Researcher: A phenylalanine on the target is surrounded by side chains from several parts of the starting binder. The target is the ribosomal protein S18 acetylase RimI from Solitalea, or possibly one domain of it.

Target sequence: MLTYKKASLNDIPIIMDLAERSWKVTYKDIISAEQIEYMFNNSYSYDPLKNQMAEQGHTFLIAYEEENPVGFASFSLIGKTTFKLHKLYVVPETQGKGIGRYLVEAVIREVKRLGASILELNVNRYNAKAKAFYDRIGFEVYKEVDIPLGDFFLNDYILRKKL

Starting binder: EEEEFTMRDVFRFMKQIKNKDITKEEIRELVIEFFKKLKRSLGVRPKNKSFMDKVFKIKDVEELRKFVKEFANRLLTYFDSSQVALD

Structure prediction before any mutation:
Amino acid sequence: MLTYKKASLNDIPIIMDLAERSWKVTYKDIISAEQIEYMFNNSYSYDPLKNQMAEQGHTFLIAYEEENPVGFASFSLIGKTTFKLHKLYVVPETQGKGIGRYLVEAVIREVKRLGASILELNVNRYNAKAKAFYDRIGFEVYKEVDIPLGDFFLNDYILRKKL
Amino acid sequence: EEEEFTMRDVFRFMKQIKNKDITKEEIRELVIEFFKKLKRSLGVRPKNKSFMDKVFKIKDVEELRKFVKEFANRLLTYFDSSQVALD
Repeated sequence: MLTYKKASLNDIPIIMDLAERSWKVTYKDIISAEQIEYMFNNSYSYDPLKNQMAEQGHTFLIAYEEENPVGFASFSLIGKTTFKLHKLYVVPETQGKGIGRYLVEAVIREVKRLGASILELNVNRYNAKAKAFYDRIGFEVYKEVDIPLGDFFLNDYILRKKL
Repeated sequence: EEEEFTMRDVFRFMKQIKNKDITKEEIRELVIEFFKKLKRSLGVRPKNKSFMDKVFKIKDVEELRKFVKEFANRLLTYFDSSQVALD
């Protein structure tokens, strides 16, 4: 049985653990401690997560299977009534159980309660699998954008679901 | 379609360039193959030739490894901000 809750600052250790397990378990055979540390210093240590929640206005939802945390998602208001889904993480051992869709639907429910007219997200234009996942939930391409990455560009879609 | 590029490909690339016996020529070959995959799978496009010019200009193996690693780390950050966990 799946449930979810809104995270408070007291839940940061749970989010940190979920992120670490997603990286460490998924890439156990090839990831180094240095690479894990790099990723955590940017986004998934206590201070960055506190900053996202307290200063950037990001809301985190944590999904539970029974009493076991299995994933999280984050979103924020980015316009008058437009919200953006920023992160969607599911622990590897529970992938294939529809937890990703459950979390996206939980985000949709929460932002509707907050008065949202649109939920938006980015996906790389060549990531057909991720795009198909969001298409099935009712997201549509809104626009295409170039994302600068050093001396390179990557190509994203911005997907939107009208609420 | 045929080859899905994931963070595993980035980690595999980084593991390969950490080989203590690797030559500059081998690192350059790995970079070329990595970018072929990036272009094919993610549509990565260069702004200019600066990155590849430096890959071929750097003489010190440790300096080259560090330079290439820094790019790989930026790519990991992109995946994190655009990553979607799928069923």

Modeller: That is the target's Phe152. Every structure and outcome here is a computed prediction, untested by experiment. Edited residues are the binder's, and the partners they touch are the target's. Each step is compared with the baseline, the best design so far.

Researcher: What happens with Arg74 to Tyr and Asp80 to Trp?

Modeller: Arg74 rests against Leu149. Asp80 touches Met39, hydrogen bonds to Ser43, Tyr44 and Tyr89, and forms a salt bridge with Lys87. The pair is predicted to destabilize the complex and is dropped. No reliable pose emerges. Tryptophan cannot replace that charged network, a plausible cause, though neither edit is isolated.

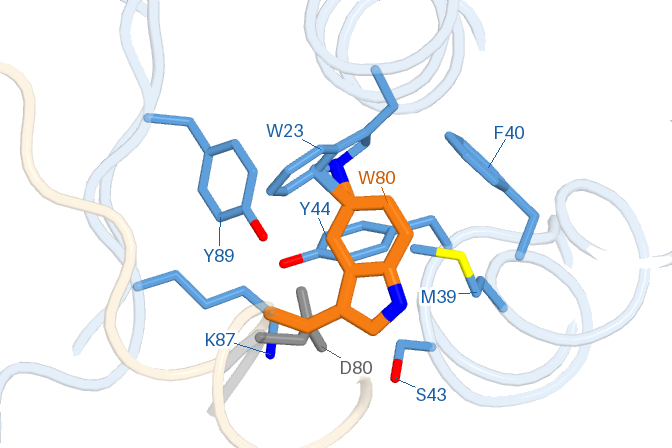
Asp80 to Trp near the target's Ser43, Tyr44, Lys87 and Tyr89, with the old side chain gray, the new one orange and target residues blue. In every panel, a dashed line is a polar contact in that particular model; the description keeps to bonds found in a majority of the models.

Researcher: And Leu76 to Asn with Leu86 to Ser?

Modeller: Leu76 contacts Met39, while Leu86 lies against Lys129 and Phe133. The prediction is a greatly destabilized complex, so both leucines stay. The binder's placement becomes uncertain, perhaps because small polar residues cover these surfaces poorly.

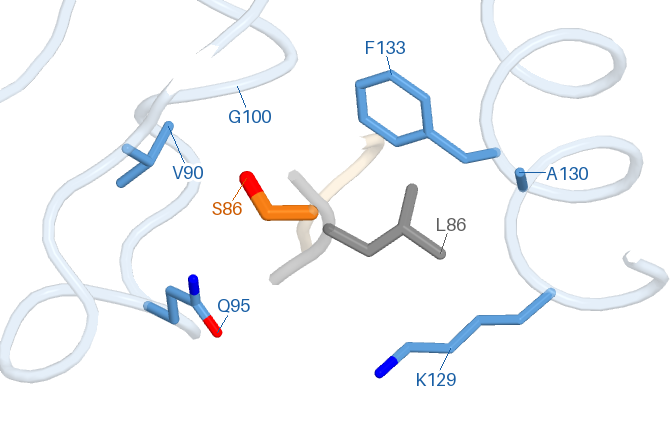
Leu86 to Ser near the target's Lys129 and Phe133.

Researcher: What about Met7 to Glu, Phe11 to Tyr and Ala85 to Pro?

Modeller: Met7 and Phe11 share Trp23 and Tyr27, and Phe11 also reaches Ile30, Ile31 and Gln35. Ala85 touches Tyr89 and Val90. These edits are predicted to destabilize the complex severely and are discarded. There is no dependable pose, but adding a charge and a hydroxyl to a hydrophobic patch could be costly.

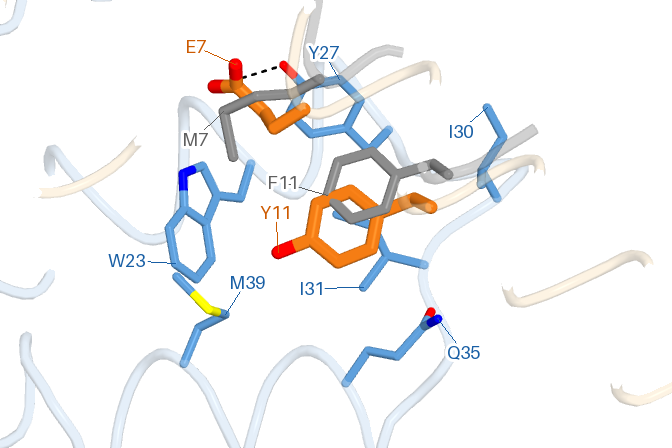
Phe11 to Tyr and Met7 to Glu beside the target's Trp23, Tyr27, Ile30 and Ile31.

Researcher: Arg8 to Ile with Phe71 to Met?

Modeller: Arg8 pairs with Asp29, bonds to the Thr26 backbone and touches Tyr27 and Ile30. Phe71 covers Leu149 and Phe152. Predicted stability falls, and the baseline stands. Ile8 keeps only the nonpolar contacts, and Met71 just grazes Phe152. Either loss could matter.

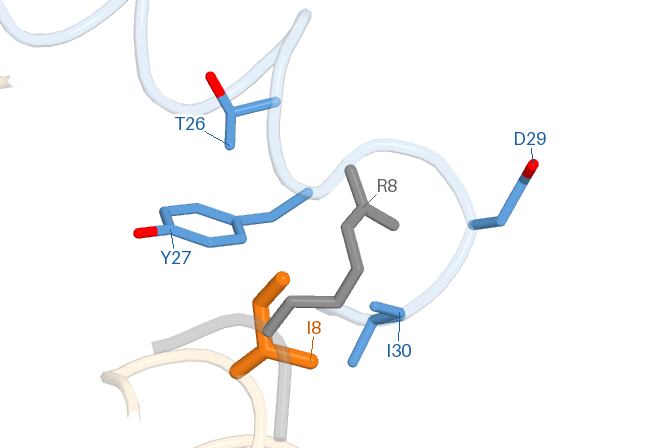
Arg8 to Ile with the target's Thr26, Tyr27, Asp29 and Ile30.

Researcher: How do Met7 to Asn and Gly43 to Ala fare?

Modeller: Met7 sits against Trp23 and Tyr27, and the Gly43 backbone bonds to Asn155. A large destabilization is predicted, so neither is kept. The pose is unresolved. Asparagine may suit the aromatic patch poorly, or alanine may strain the binder's loop.

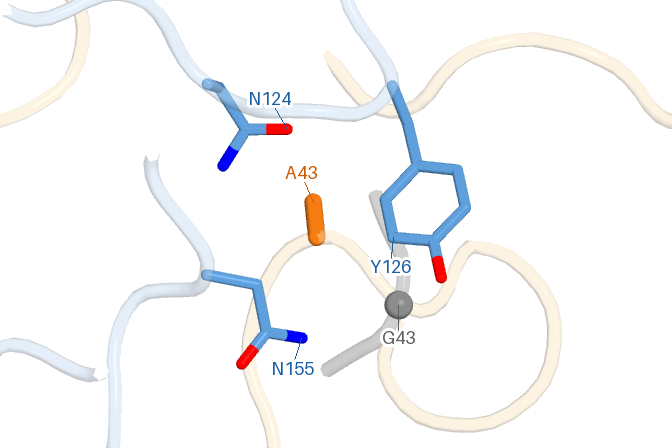
Gly43 to Ala near the target's Asn124, Tyr126 and Asn155.

Researcher: What does Gln83 to Pro do?

Modeller: Gln83, in the binder's tail, only brushes Leu88. The edit is predicted to stabilize the complex and joins the baseline. Pro83 nestles against the target's Leu85, His86, Lys87 and Leu121, and its backbone bonds to Tyr134. The binder's Asp80 and Ser82 gain hydrogen bonds too, suggesting that the rigid ring organizes the tail.

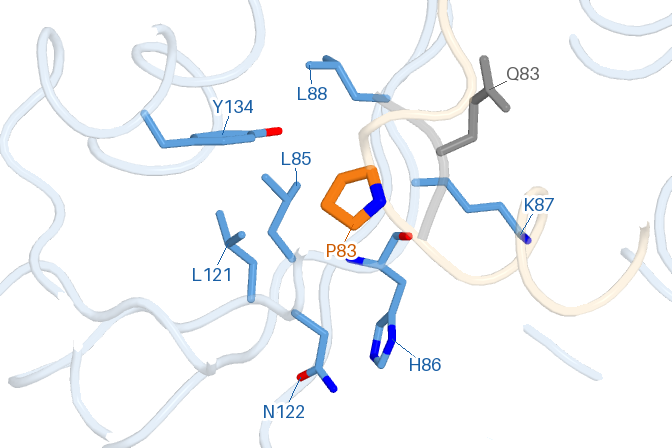
Gln83 to Pro among the target's Leu85, His86, Lys87, Leu121 and Tyr134, with the old binder laid onto the new pose.

Researcher: And Arg45 to Met?

Modeller: Arg45 forms a salt bridge with Asp146, a hydrogen bond with Asn155 and a backbone pairing with Phe153. The complex is predicted to be less stable, so arginine stays. Met45 preserves only the backbone pairing, which suggests the charged tip matters.

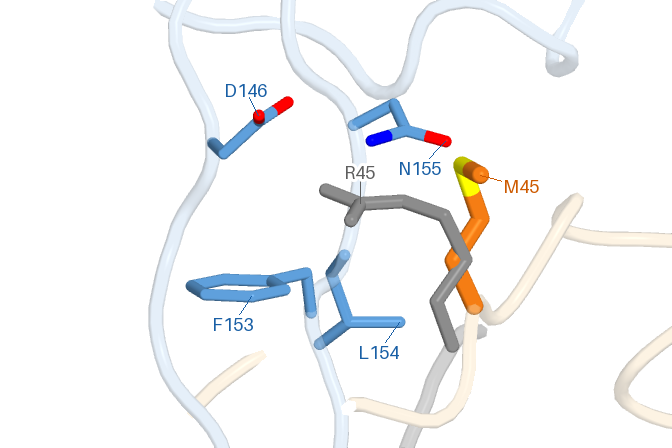
Arg45 to Met near the target's Asp146, Phe153 and Asn155.

Researcher: Val84 to Ile?

Modeller: Val84 now touches Ala130. Predicted stability is essentially unchanged, and valine remains. Ile84 meets the same alanine, so its extra carbon apparently adds little.

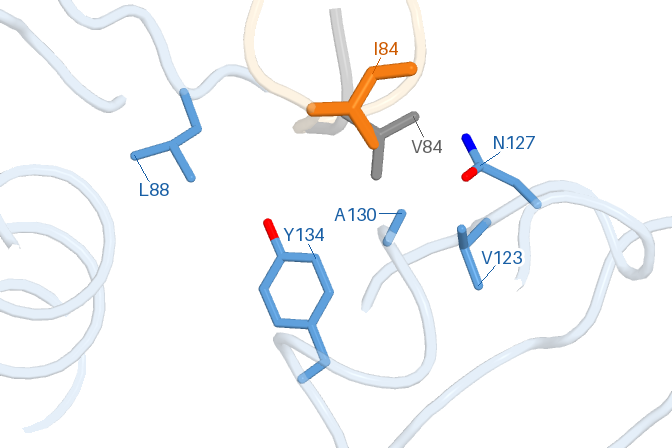
Val84 to Ile beside the target's Ala130 and Tyr134.

Researcher: What if Arg45 to Met comes with Ser50 to His?

Modeller: Arg45 has its links to Asp146, Phe153 and Asn155, while Ser50 hardly reaches Asp151. This combination is predicted to destabilize the complex and is set aside. His50 is just as marginal, and Met45 again loses the side-chain bonds, probably the main cost given its result alone.

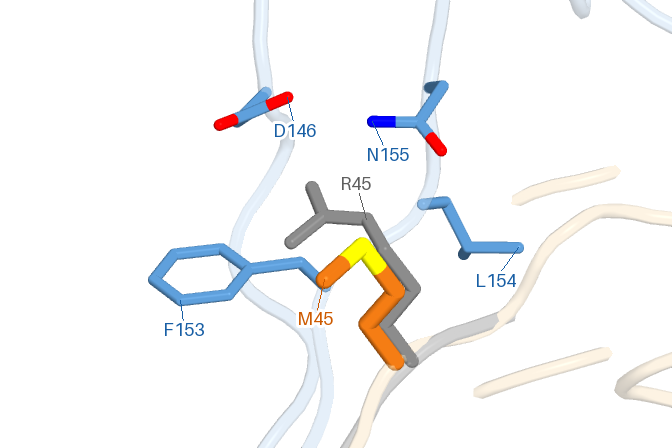
Arg45 to Met with the target's Asp146, Phe153, Leu154 and Asn155.

Researcher: How about Pro83 to Val?

Modeller: Pro83 has its niche by the target's Leu85, His86, Lys87 and Leu121, plus the bond to Tyr134. Valine is predicted to destabilize the complex, so proline is retained. Val83 touches Leu85, His86 and Tyr134 but loses the rest, and the bonds gained by the binder's Asp80 and Ser82 vanish. That fits a role for proline in shaping the backbone.

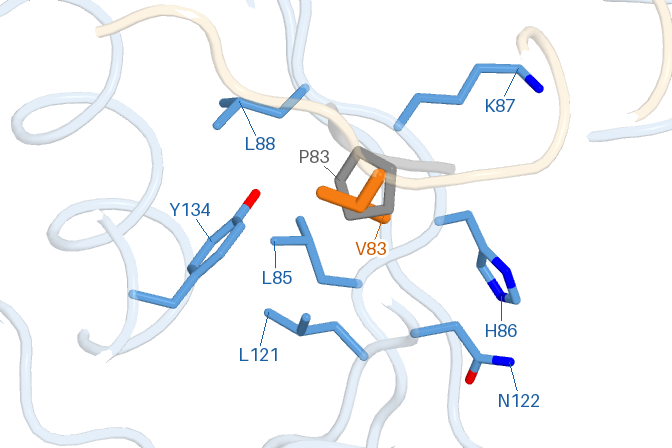
Pro83 to Val among the target's Leu85, His86, Lys87, Leu121 and Tyr134.

Researcher: Phe35 to Ile, Ala85 to Val and Leu86 to Asn together?

Modeller: Phe35 contacts Phe152, and the other two now lie against Tyr89. The trio is predicted to stabilize the complex and becomes the baseline. Ile35 still meets Phe152, Val85 touches Leu88, and the Asn86 backbone bonds to Gln95. The binder's Glu4 also pairs with Lys129. The tail may fit better, but no single edit can be credited.

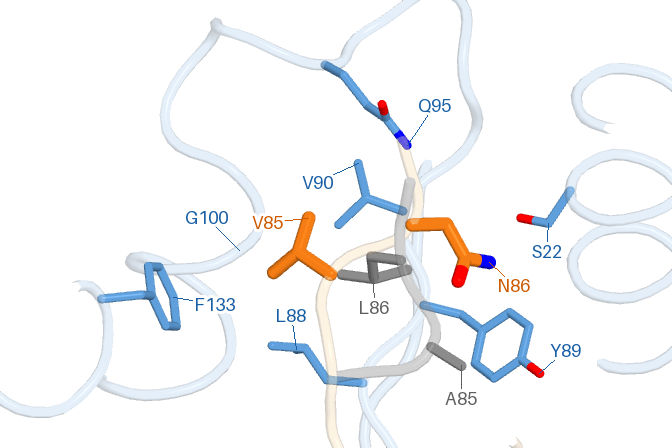
Leu86 to Asn and Ala85 to Val near the target's Leu88, Tyr89 and Gln95.

Researcher: What follows from Asn48 to Lys?

Modeller: Asn48 leans on Asp151. The edit lowers predicted stability and is dropped. Despite its opposite charge, Lys48 finds no lasting partner, and it is the binder's Lys54 that pairs with Asp151. The shorter amide may fit better, although distant salt bridges to Asp29 and Lys129 also disappear.

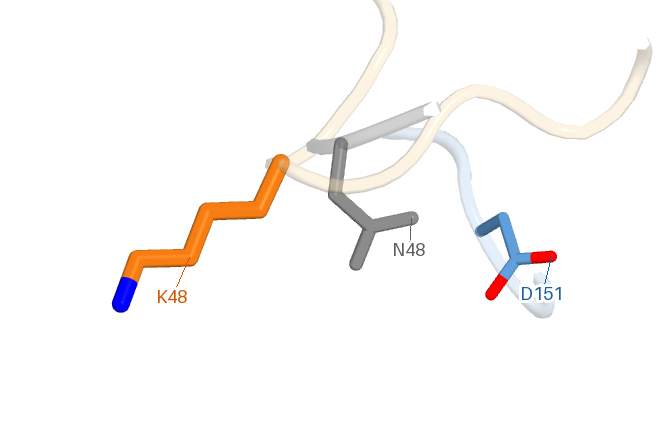
Asn48 to Lys beside the target's Asp151.

Researcher: And Phe11 to Tyr with Pro83 to Leu?

Modeller: Phe11 spans Trp23, Tyr27, Ile30, Ile31 and Gln35, and Pro83 fills its niche, bonded to Tyr134. Together they are predicted to destabilize the complex sharply, leaving the baseline intact. Tyr11 trades Trp23 for Met39, while Leu83 occupies the niche without the backbone bond. Both changes may contribute.

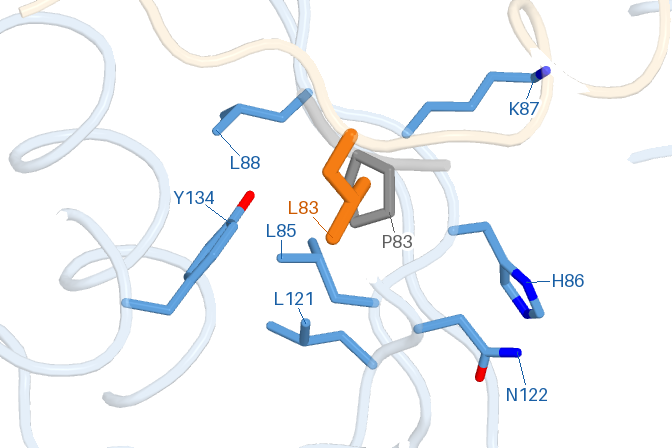
Pro83 to Leu among the target's Leu85, His86, Lys87, Leu121 and Tyr134.

Researcher: Tyr78 to Arg?

Modeller: Tyr78 lies against Ile147 and Leu154 and hydrogen bonds to Asn124 and Asp156. Predicted stability drops steeply, so tyrosine stays. Arg78 keeps Leu154 and forms a salt bridge with Asp156, but loses Ile147 and Asn124. Charge pairing seems a poor substitute for a ring tipped with a hydroxyl.

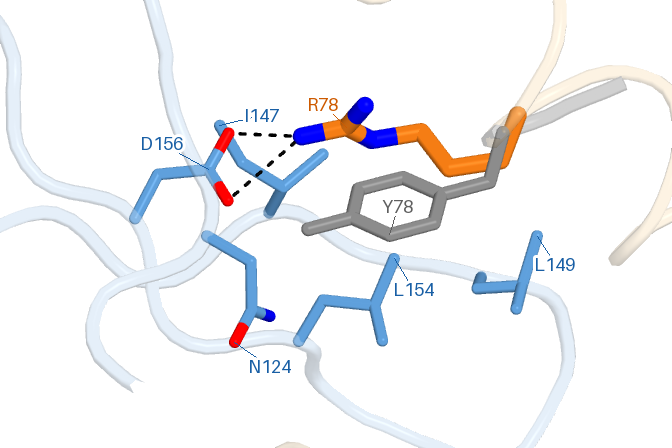
Tyr78 to Arg with the target's Asn124, Ile147, Leu154 and Asp156.

Researcher: What of Phe11 to Ile, Gly43 to Asp and Arg45 to Met?

Modeller: Phe11 covers the patch around Trp23, Gly43 now skims Tyr126 and Phe153, and Arg45 pairs with Asp146 and the Phe153 backbone. The set is predicted to destabilize the complex greatly and is rejected. Asp43 gains a salt bridge with Arg125 and contacts with Tyr126 and Asn155. However, Ile11 loses Trp23 and Gln35, and Met45 loses Asp146, which may outweigh those gains.

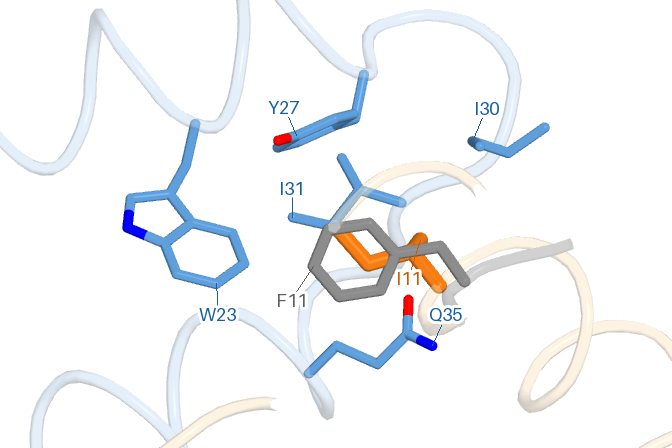
Phe11 to Ile near the target's Trp23, Tyr27, Ile30, Ile31 and Gln35.

Researcher: And Tyr78 to Glu?

Modeller: The tyrosine bridges Ile147, Leu154, Asn124 and Asp156. A far less stable complex is predicted, and the edit is discarded. Glu78 retains only Leu154. Asp156 may repel it, but since arginine also fares badly, losing tyrosine's shape and bonding is the likelier shared cause.

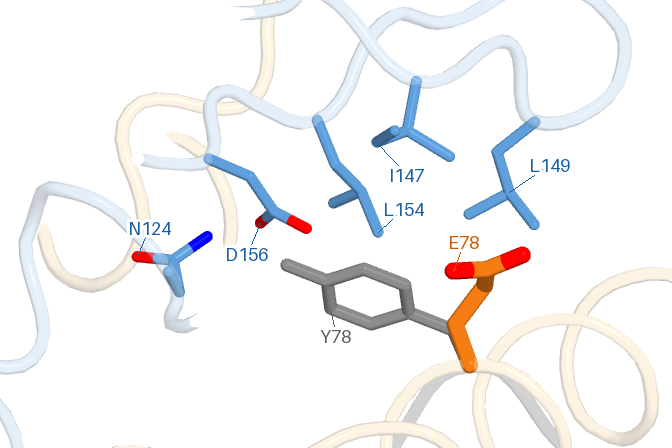
Tyr78 to Glu with the target's Asn124, Ile147, Leu154 and Asp156.

Researcher: How do Val44 to Leu and Ser82 to Gln do?

Modeller: Val44 contacts Phe152 and Leu154, and Ser82 bonds to the Asn122 backbone. These edits are predicted to stabilize the complex, and both carry forward. Leu44 keeps the same partners. Gln82 lies along Asn122 and Val123 and bonds to Asp156 and the Asn124 backbone. Its longer reach is a plausible benefit, though leucine may contribute as well.

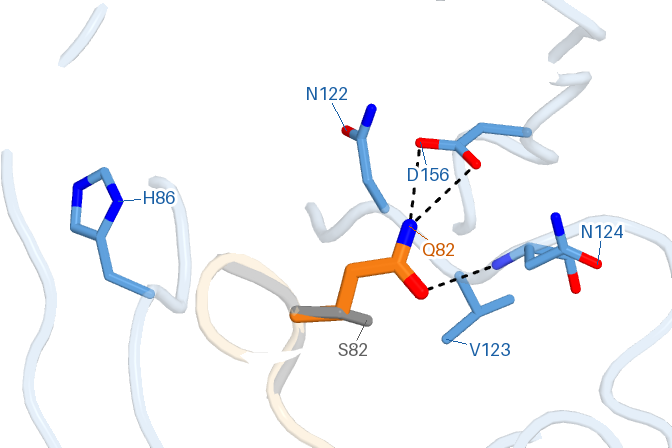
Ser82 to Gln near the target's Asn122, Val123, Asn124 and Asp156.

Researcher: Gly43 to Glu with Phe51 to Leu?

Modeller: Gly43 has only faint contact with Tyr126 and Phe153. Phe51 touches Asp151 and Phe152, with a backbone bond to Asp151. The pair is predicted to destabilize the complex heavily and is not kept. Glu43 engages Arg125 and Tyr126, but Leu51 loses Asp151, and the binder's Met7 and Phe11 leave Trp23. The loop may need glycine's flexibility, or the smaller leucine may shift the binder.

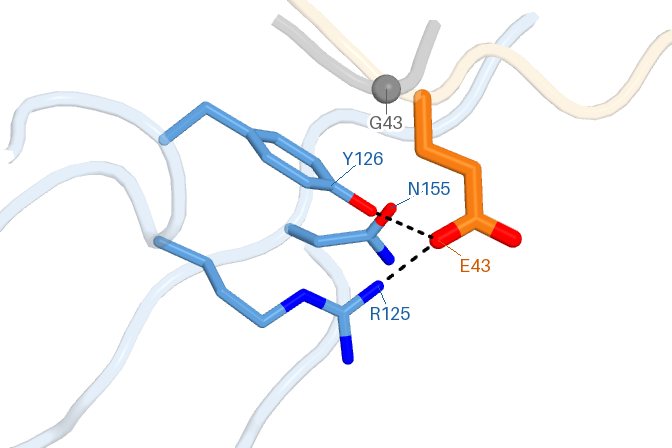
Gly43 to Glu near the target's Arg125, Tyr126 and Asn155.

Researcher: Which design is best overall?

Modeller: The one carrying Phe35 to Ile, Val44 to Leu, Ser82 to Gln, Gln83 to Pro, Ala85 to Val and Leu86 to Asn. Its complex is predicted to be far more stable than the starting one, with a confidently modelled interface.

Final binder: EEEEFTMRDVFRFMKQIKNKDITKEEIRELVIEFIKKLKRSLGLRPKNKSFMDKVFKIKDVEELRKFVKEFANRLLTYFDSQPVVND

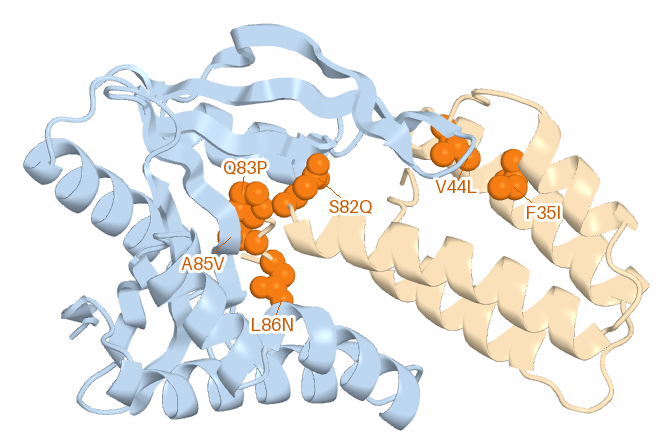
The final complex, with the target pale blue, the binder pale orange and side chains that differ from the start as orange spheres.

Researcher: So what does this target want from a binder?

Modeller: The predictions favor hydrophobic cover in two places: the binder's Met7 and Phe11 over the target's Trp23 and Tyr27, and its Ile35, Leu44, Pro46, Phe51 and Phe71 around the target's Phe152. They favor tyrosine at binder position 78, combining packing with hydrogen bonds, and proline at 83, with a glutamine at 82 reaching the target's Asp156. The binder's Arg8, Arg45 and Asp80 complement the target's Asp29, Asp146 and Lys87, and its Asn48 suits Asp151.

They disfavor either charge at binder position 78, lysine at 48, methionine at 45 and valine at 83. Designs replacing the binder's Met7, Phe11 or Gly43 all fare much worse, although those edits always come with others. A new salt bridge is no guarantee of predicted stability when existing packing and hydrogen bonds are lost along with it.